A binder for this site on the carboxymuconolactone decarboxylase-like domain-containing protein had to meet two kinds of chemistry at once: a patch of aromatic and methionine side chains, and a border of arginines and polar loops. Every structure and binding outcome described here was predicted computationally, not measured.

Target sequence: MSRTHRTQTLDREVGRAMSALSAAAKRGFGDPALAELVMIRASQLNHCAFCLDMHLRLAGEHGGSEERIALLDAWEEAGDRYSERERAALALTEAVTVLTDGFVPDEVYDFAAEHFDQGELAHLIGLITVINGWNRLMVSRRVPPGGYRP

Starting binder, a 64-residue helical minibinder: GVAAMRARVDEVYSEAARASGKPYYMALIVSDALDRVDLAELTDAELEEFLQRLRDDLQDEINQ

In silico complex, binder last:
Amino acid sequence: MSRTHRTQTLDREVGRAMSALSAAAKRGFGDPALAELVMIRASQLNHCAFCLDMHLRLAGEHGGSEERIALLDAWEEAGDRYSERERAALALTEAVTVLTDGFVPDEVYDFAAEHFDQGELAHLIGLITVINGWNRLMVSRRVPPGGYRP
Amino acid sequence: GVAAMRARVDEVYSEAARASGKPYYMALIVSDALDRVDLAELTDAELEEFLQRLRDDLQDEINQ
Repeated sequence: MSRTHRTQTLDREVGRAMSALSAAAKRGFGDPALAELVMIRASQLNHCAFCLDMHLRLAGEHGGSEERIALLDAWEEAGDRYSERERAALALTEAVTVLTDGFVPDEVYDFAAEHFDQGELAHLIGLITVINGWNRLMVSRRVPPGGYRP
Repeated sequence: GVAAMRARVDEVYSEAARASGKPYYMALIVSDALDRVDLAELTDAELEEFLQRLRDDLQDEINQ
């Protein structure tokens, strides 16, 4: 039996609003290479193939190391391949993405606050929120990987 | 083949995504258009018509 195709109506008002939110978070954060790592990690955790494929291609365009990208799903054990600031962002990404697994524990939040000022931290949390939103929209619609060509 | 037709759709998508800086929103529009068609059943002429309508729709959204 073939799988039932998903046919939910596209809500363009939501799509436009999500795009505006994405732009705001990315402008405020200001670190495109780290933003790509955050978006890749969230997409790995949420199993969003479209998002993962697209952000892996974008990370390559920002001069991302193939080794660092390949090790990202094991970043905690990857030693000094990630700076403390990068590790703080990745830990926060995991905590906010898998929200019910600790509800963003104090130690994770405090570590991020050591490496991001209050404005940067707000934008980082916004960025994580946005990619999780896109992950949900893409997976819910079963959008396949491979379409994006930088 | 369907793979070749899909590659054509991907080209249209990628152009709009680059031009707009909104790859996610453009992907939603393309996904919605693909939900309403069976690429395997399109003739070449029908494919060209579909692609042109898709380009026009994406451009209209960019111009918003």

Each design was built from and compared with the best so far, termed the reference.

The first design combined S14D and Y24F. Binder S14 had hydrogen-bonded to the target backbone at G147 and R149, while Y24 lay among target F50, C51, M54, W134 and M138 and hydrogen-bonded to H55. Predicted binding worsened. D14 bonded to the target Y148 backbone instead, F24 kept the nonpolar contacts without the hydrogen bond, and the salt bridges to target R141 disappeared. Either change could have been responsible.

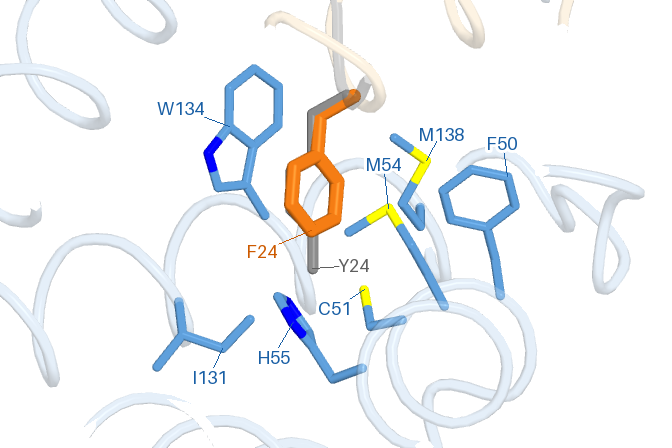
Y24F beside target F50, M54, H55 and W134, with the old side chain gray, the new one orange and target residues blue. Here and below, any dashes link polar atoms that lie close in one sampled model; some don't hold up in repeat predictions, and the text doesn't count them.

P23E was paired with E61F. Binder P23 had rested against target M54 and Y148, and E61 had formed salt bridges with target R12 and R16. The variant was scored as strongly detrimental to predicted binding. It could not be placed reliably on the target; a charge at a nonpolar contact and the removal of an arginine partner were both plausible causes.

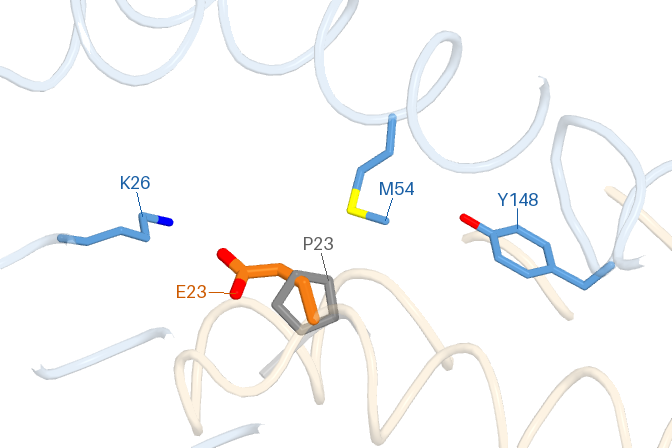
P23E with target K26, M54 and Y148.

Y24F was next combined with D35N, which altered a binder aspartate paired with target R141. Predicted affinity was greatly reduced. The binder shifted, F24 lost target C51 and M138, N35 met target P144, and the first helix lost contacts with target G147. The two changes could not be separated.

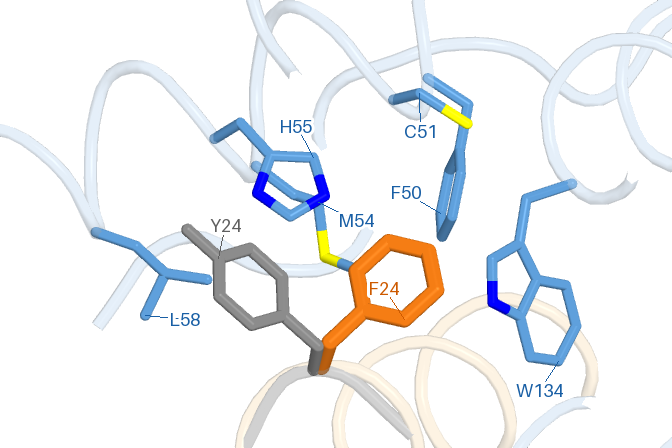
Y24F near target F50, M54, H55 and W134, with the old binder laid onto the new pose.

I29E and S31P replaced a binder isoleucine touching target L10 and R12 and a serine that grazed target R141 and V143. The computed binding verdict was far worse. No dependable binding mode emerged. Proline may have disrupted the second helix, or glutamate may have suited the leucine contact poorly.

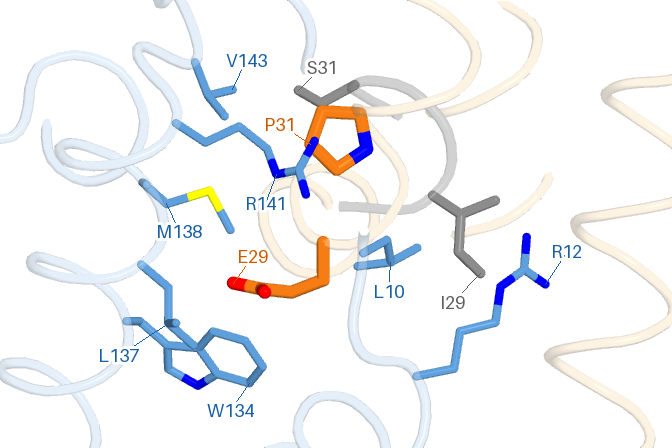
I29E and S31P near target L10, R12, R141 and V143, with the variant laid onto the earlier design's pose.

R6E reversed the charge of a binder residue that only brushed target P144. The change was scored as inconsequential for predicted binding. E6 made no persistent contact, consistent with a peripheral position.

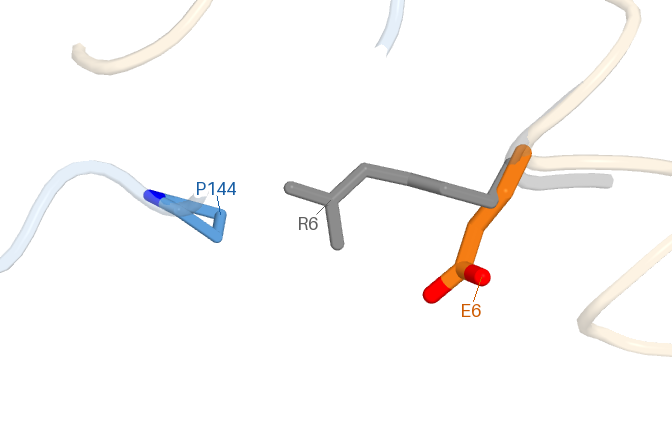
R6E with target P144.

D32L replaced a binder aspartate that touched target L10 and formed a salt bridge with R141. Modelled affinity was reduced. L32 contacted only target Q8, suggesting that a nonpolar side chain was a poor match for this polar, arginine-flanked edge.

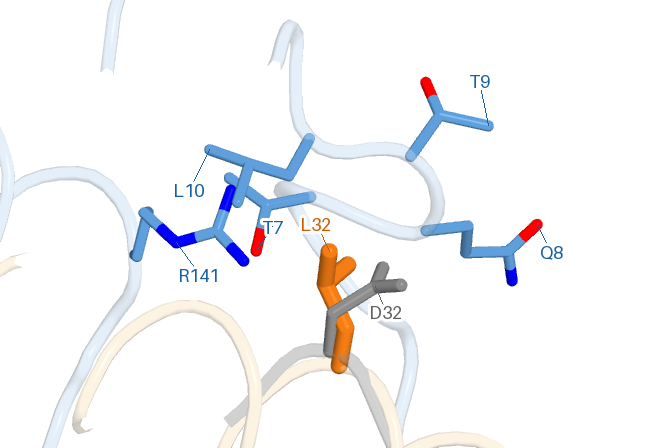
D32L with target Q8, L10 and R141.

L28A and D32E altered that same aspartate and a binder leucine lying against target L10 and M138. Predicted binding held steady. A28 kept target L10 and made a backbone hydrogen bond to R141, while E32 met target Q8 and T9 and paired with R12. These polar contacts may have offset the smaller side chain, but the reference was retained.

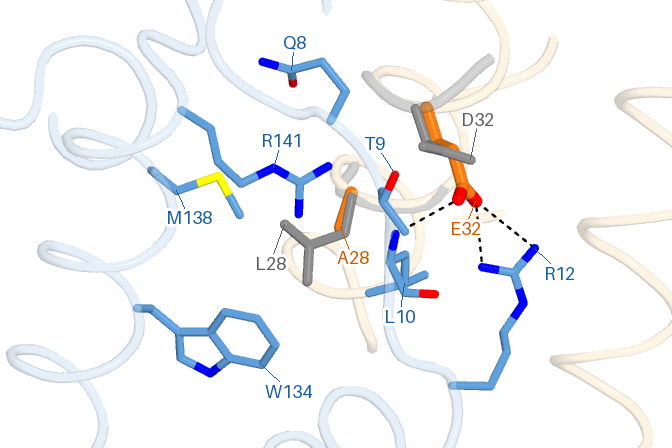
L28A and D32E with target Q8, T9, L10, R12, M138 and R141.

A27M lengthened a binder residue that had touched only target F50. The variant was scored as beneficial for predicted binding and became the reference. M27 reached target F50, M138 and V143, probably filling nonpolar space that alanine had left empty. Nearby, binder Y24 gained target I131, L28 gained target W134, and S31 hydrogen-bonded to target R141.

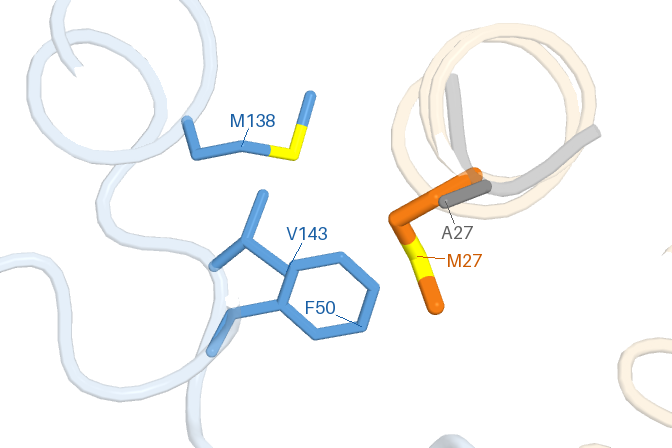
A27M with target F50, M138 and V143.

Q64L altered the binder's last residue, which lay against target R16. Expected affinity was essentially unchanged. L64 made only glancing contact with that arginine, so the terminus probably contributed little.

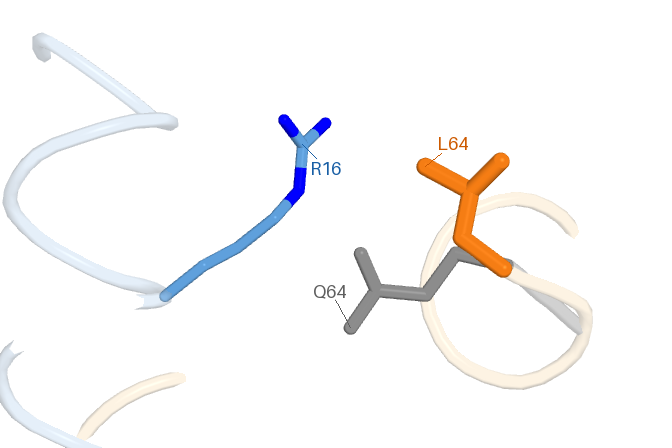
Q64L with target R16.

Y25E was combined with D57A. Binder Y25 had covered target R12, G15 and R16, and D57 had formed a salt bridge with R12. The predicted binding verdict was steady. E25 hydrogen-bonded to target S19 and touched W134, while A57 had no lasting contact. The new bond may have compensated for the losses, or neither original residue was essential.

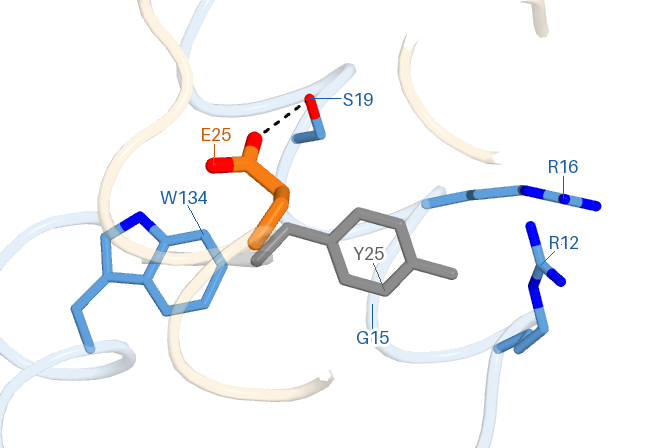
Y25E with target R12, G15, R16, S19 and W134.

E61I replaced the binder glutamate bridging target R12 and R16. Scoring predicted a detrimental effect on binding. I61 still touched R12 but could pair with neither arginine, which suggested that the negative charge mattered here.

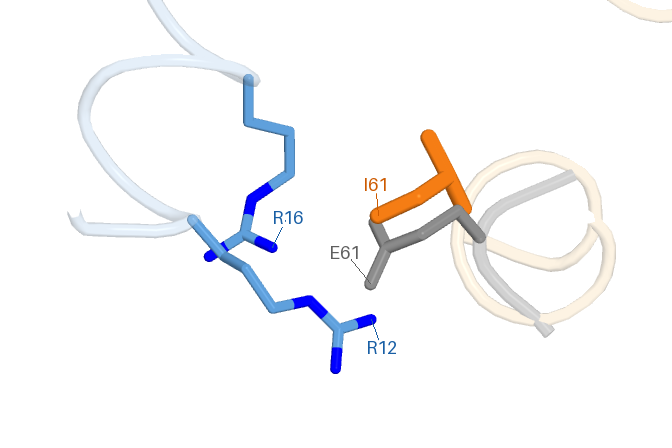
E61I with target R12 and R16.

Y24W and E61Y altered that glutamate together with the binder tyrosine seated in the target's nonpolar patch and bonded to H55. Predicted affinity fell sharply. W24 kept much of the patch but lost the hydrogen bond, and Y61 hydrogen-bonded to target R12 without restoring either salt bridge. The lost charge probably contributed, as with E61I.

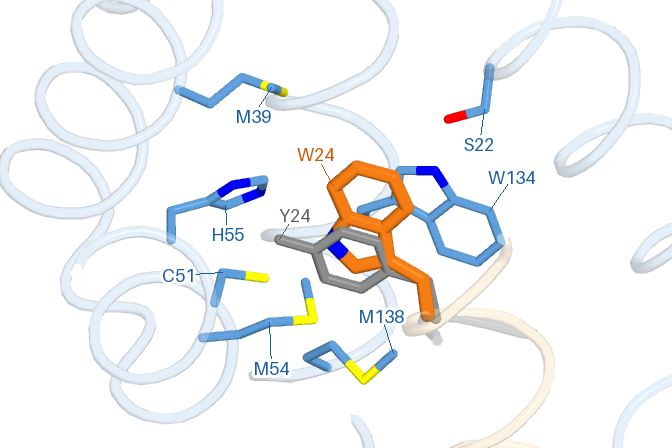
Y24W with target M39, C51, M54, H55, W134 and M138.

D10H was paired with D32W. Binder D10 had lain against target G147, and in this reference D32 only skimmed target Q8, T9 and R141. Modelled binding worsened. H10 kept its contact and W32 lay against target T9 and L10, while binder M27 lost target M138. The result echoed D32L, although D10H might have shared the cost.

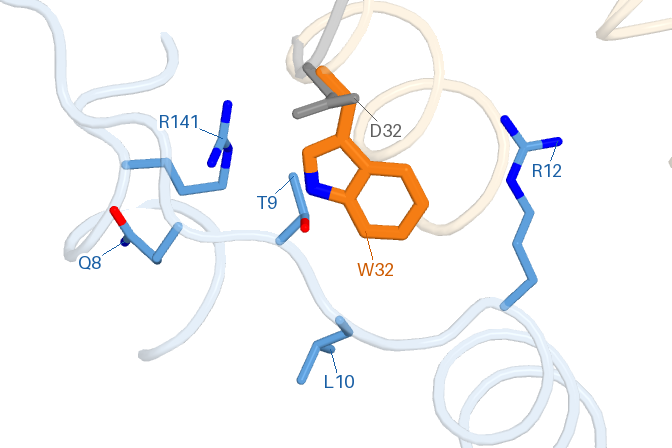
D32W with target Q8, T9, L10, R12 and R141.

Y24W was then made alone, again replacing the tyrosine that touched target F50, C51, M54, I131, W134 and M138 and bonded to H55. It was scored as inconsequential for predicted binding. W24 gave up target F50, C51 and the hydrogen bond but reached M39. A larger ring could apparently manage without that bond, which pointed to E61Y as the main liability in the earlier pair.

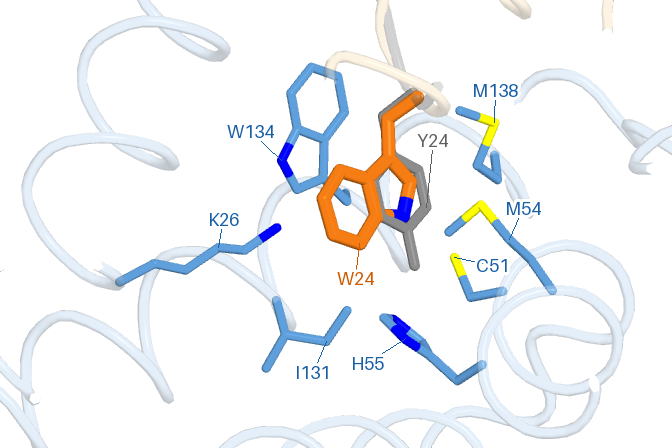
Y24W with target C51, M54, H55, I131, W134 and M138.

S31I was combined with D57E. Binder S31 had hydrogen-bonded to target R141, and D57 had paired with target R12. Predicted affinity improved, and this design became the reference. I31 lay against target Q8, R141 and V143, E57 preserved the salt bridge, and binder L28 gained target R141, although M27 lost target M138. Broader nonpolar contact at position 31 was a plausible explanation, but neither change was tested alone.

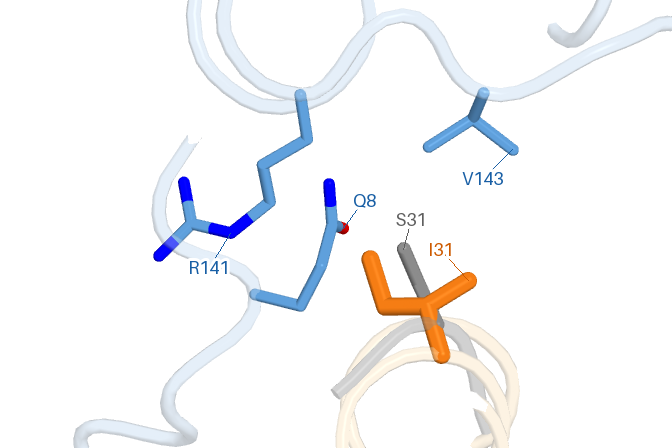
S31I with target Q8, R141 and V143.

R18S was paired with D35Y. Binder R18 had hydrogen-bonded to the target R149 backbone and touched P150, while D35 bonded to target H5 and touched Q8. The computed binding verdict was worse. S18 made no stable contact, and Y35 lay against target T7 and Q8 without the bond to H5. Either lost hydrogen bond could have explained the decline.

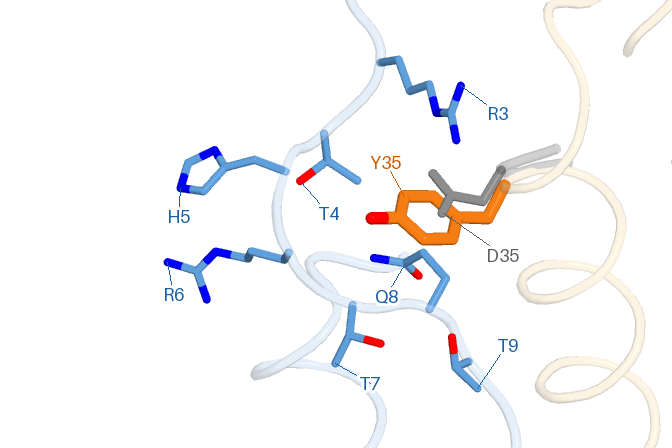
D35Y with target H5, T7 and Q8.

The best design overall carried A27M, S31I and D57E. It had a confidently modelled interface and was predicted to bind far better than the starting binder.

Final sequence: GVAAMRARVDEVYSEAARASGKPYYMMLIVIDALDRVDLAELTDAELEEFLQRLRDELQDEINQ

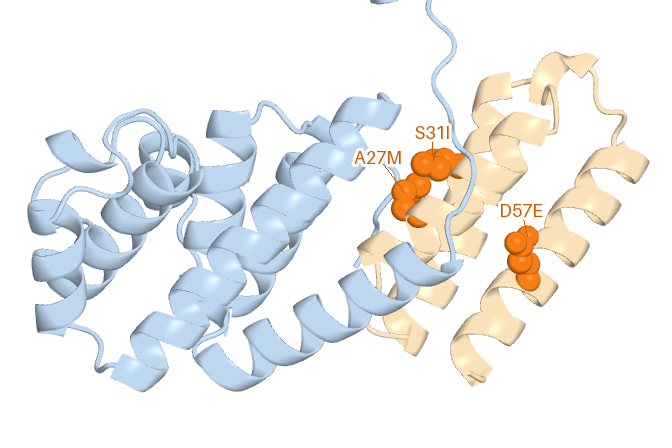
The final complex, with the target pale blue, the binder pale orange and side chains differing from the start as orange spheres.

The predictions favored a nonpolar core on the binder's second helix: tyrosine or tryptophan at 24 against target M54, W134 and M138, methionine at 27 reaching target F50 and V143, and, together with E57, isoleucine at 31 beside target R141 and V143. Around this core they favored acidic residues at binder 32 and at 61, the latter facing target R12 and R16. Binder S14, R18 and D35 supplied hydrogen bonds to the target's terminal loops and appeared worth keeping, although each was changed only in combination. Positions 6 and 64 tolerated the changes tried. The predictions disfavored hydrophobic replacements at 32 and 61 and, on the weaker evidence of paired changes, phenylalanine at 24, glutamate at 23 or 29, and proline at 31.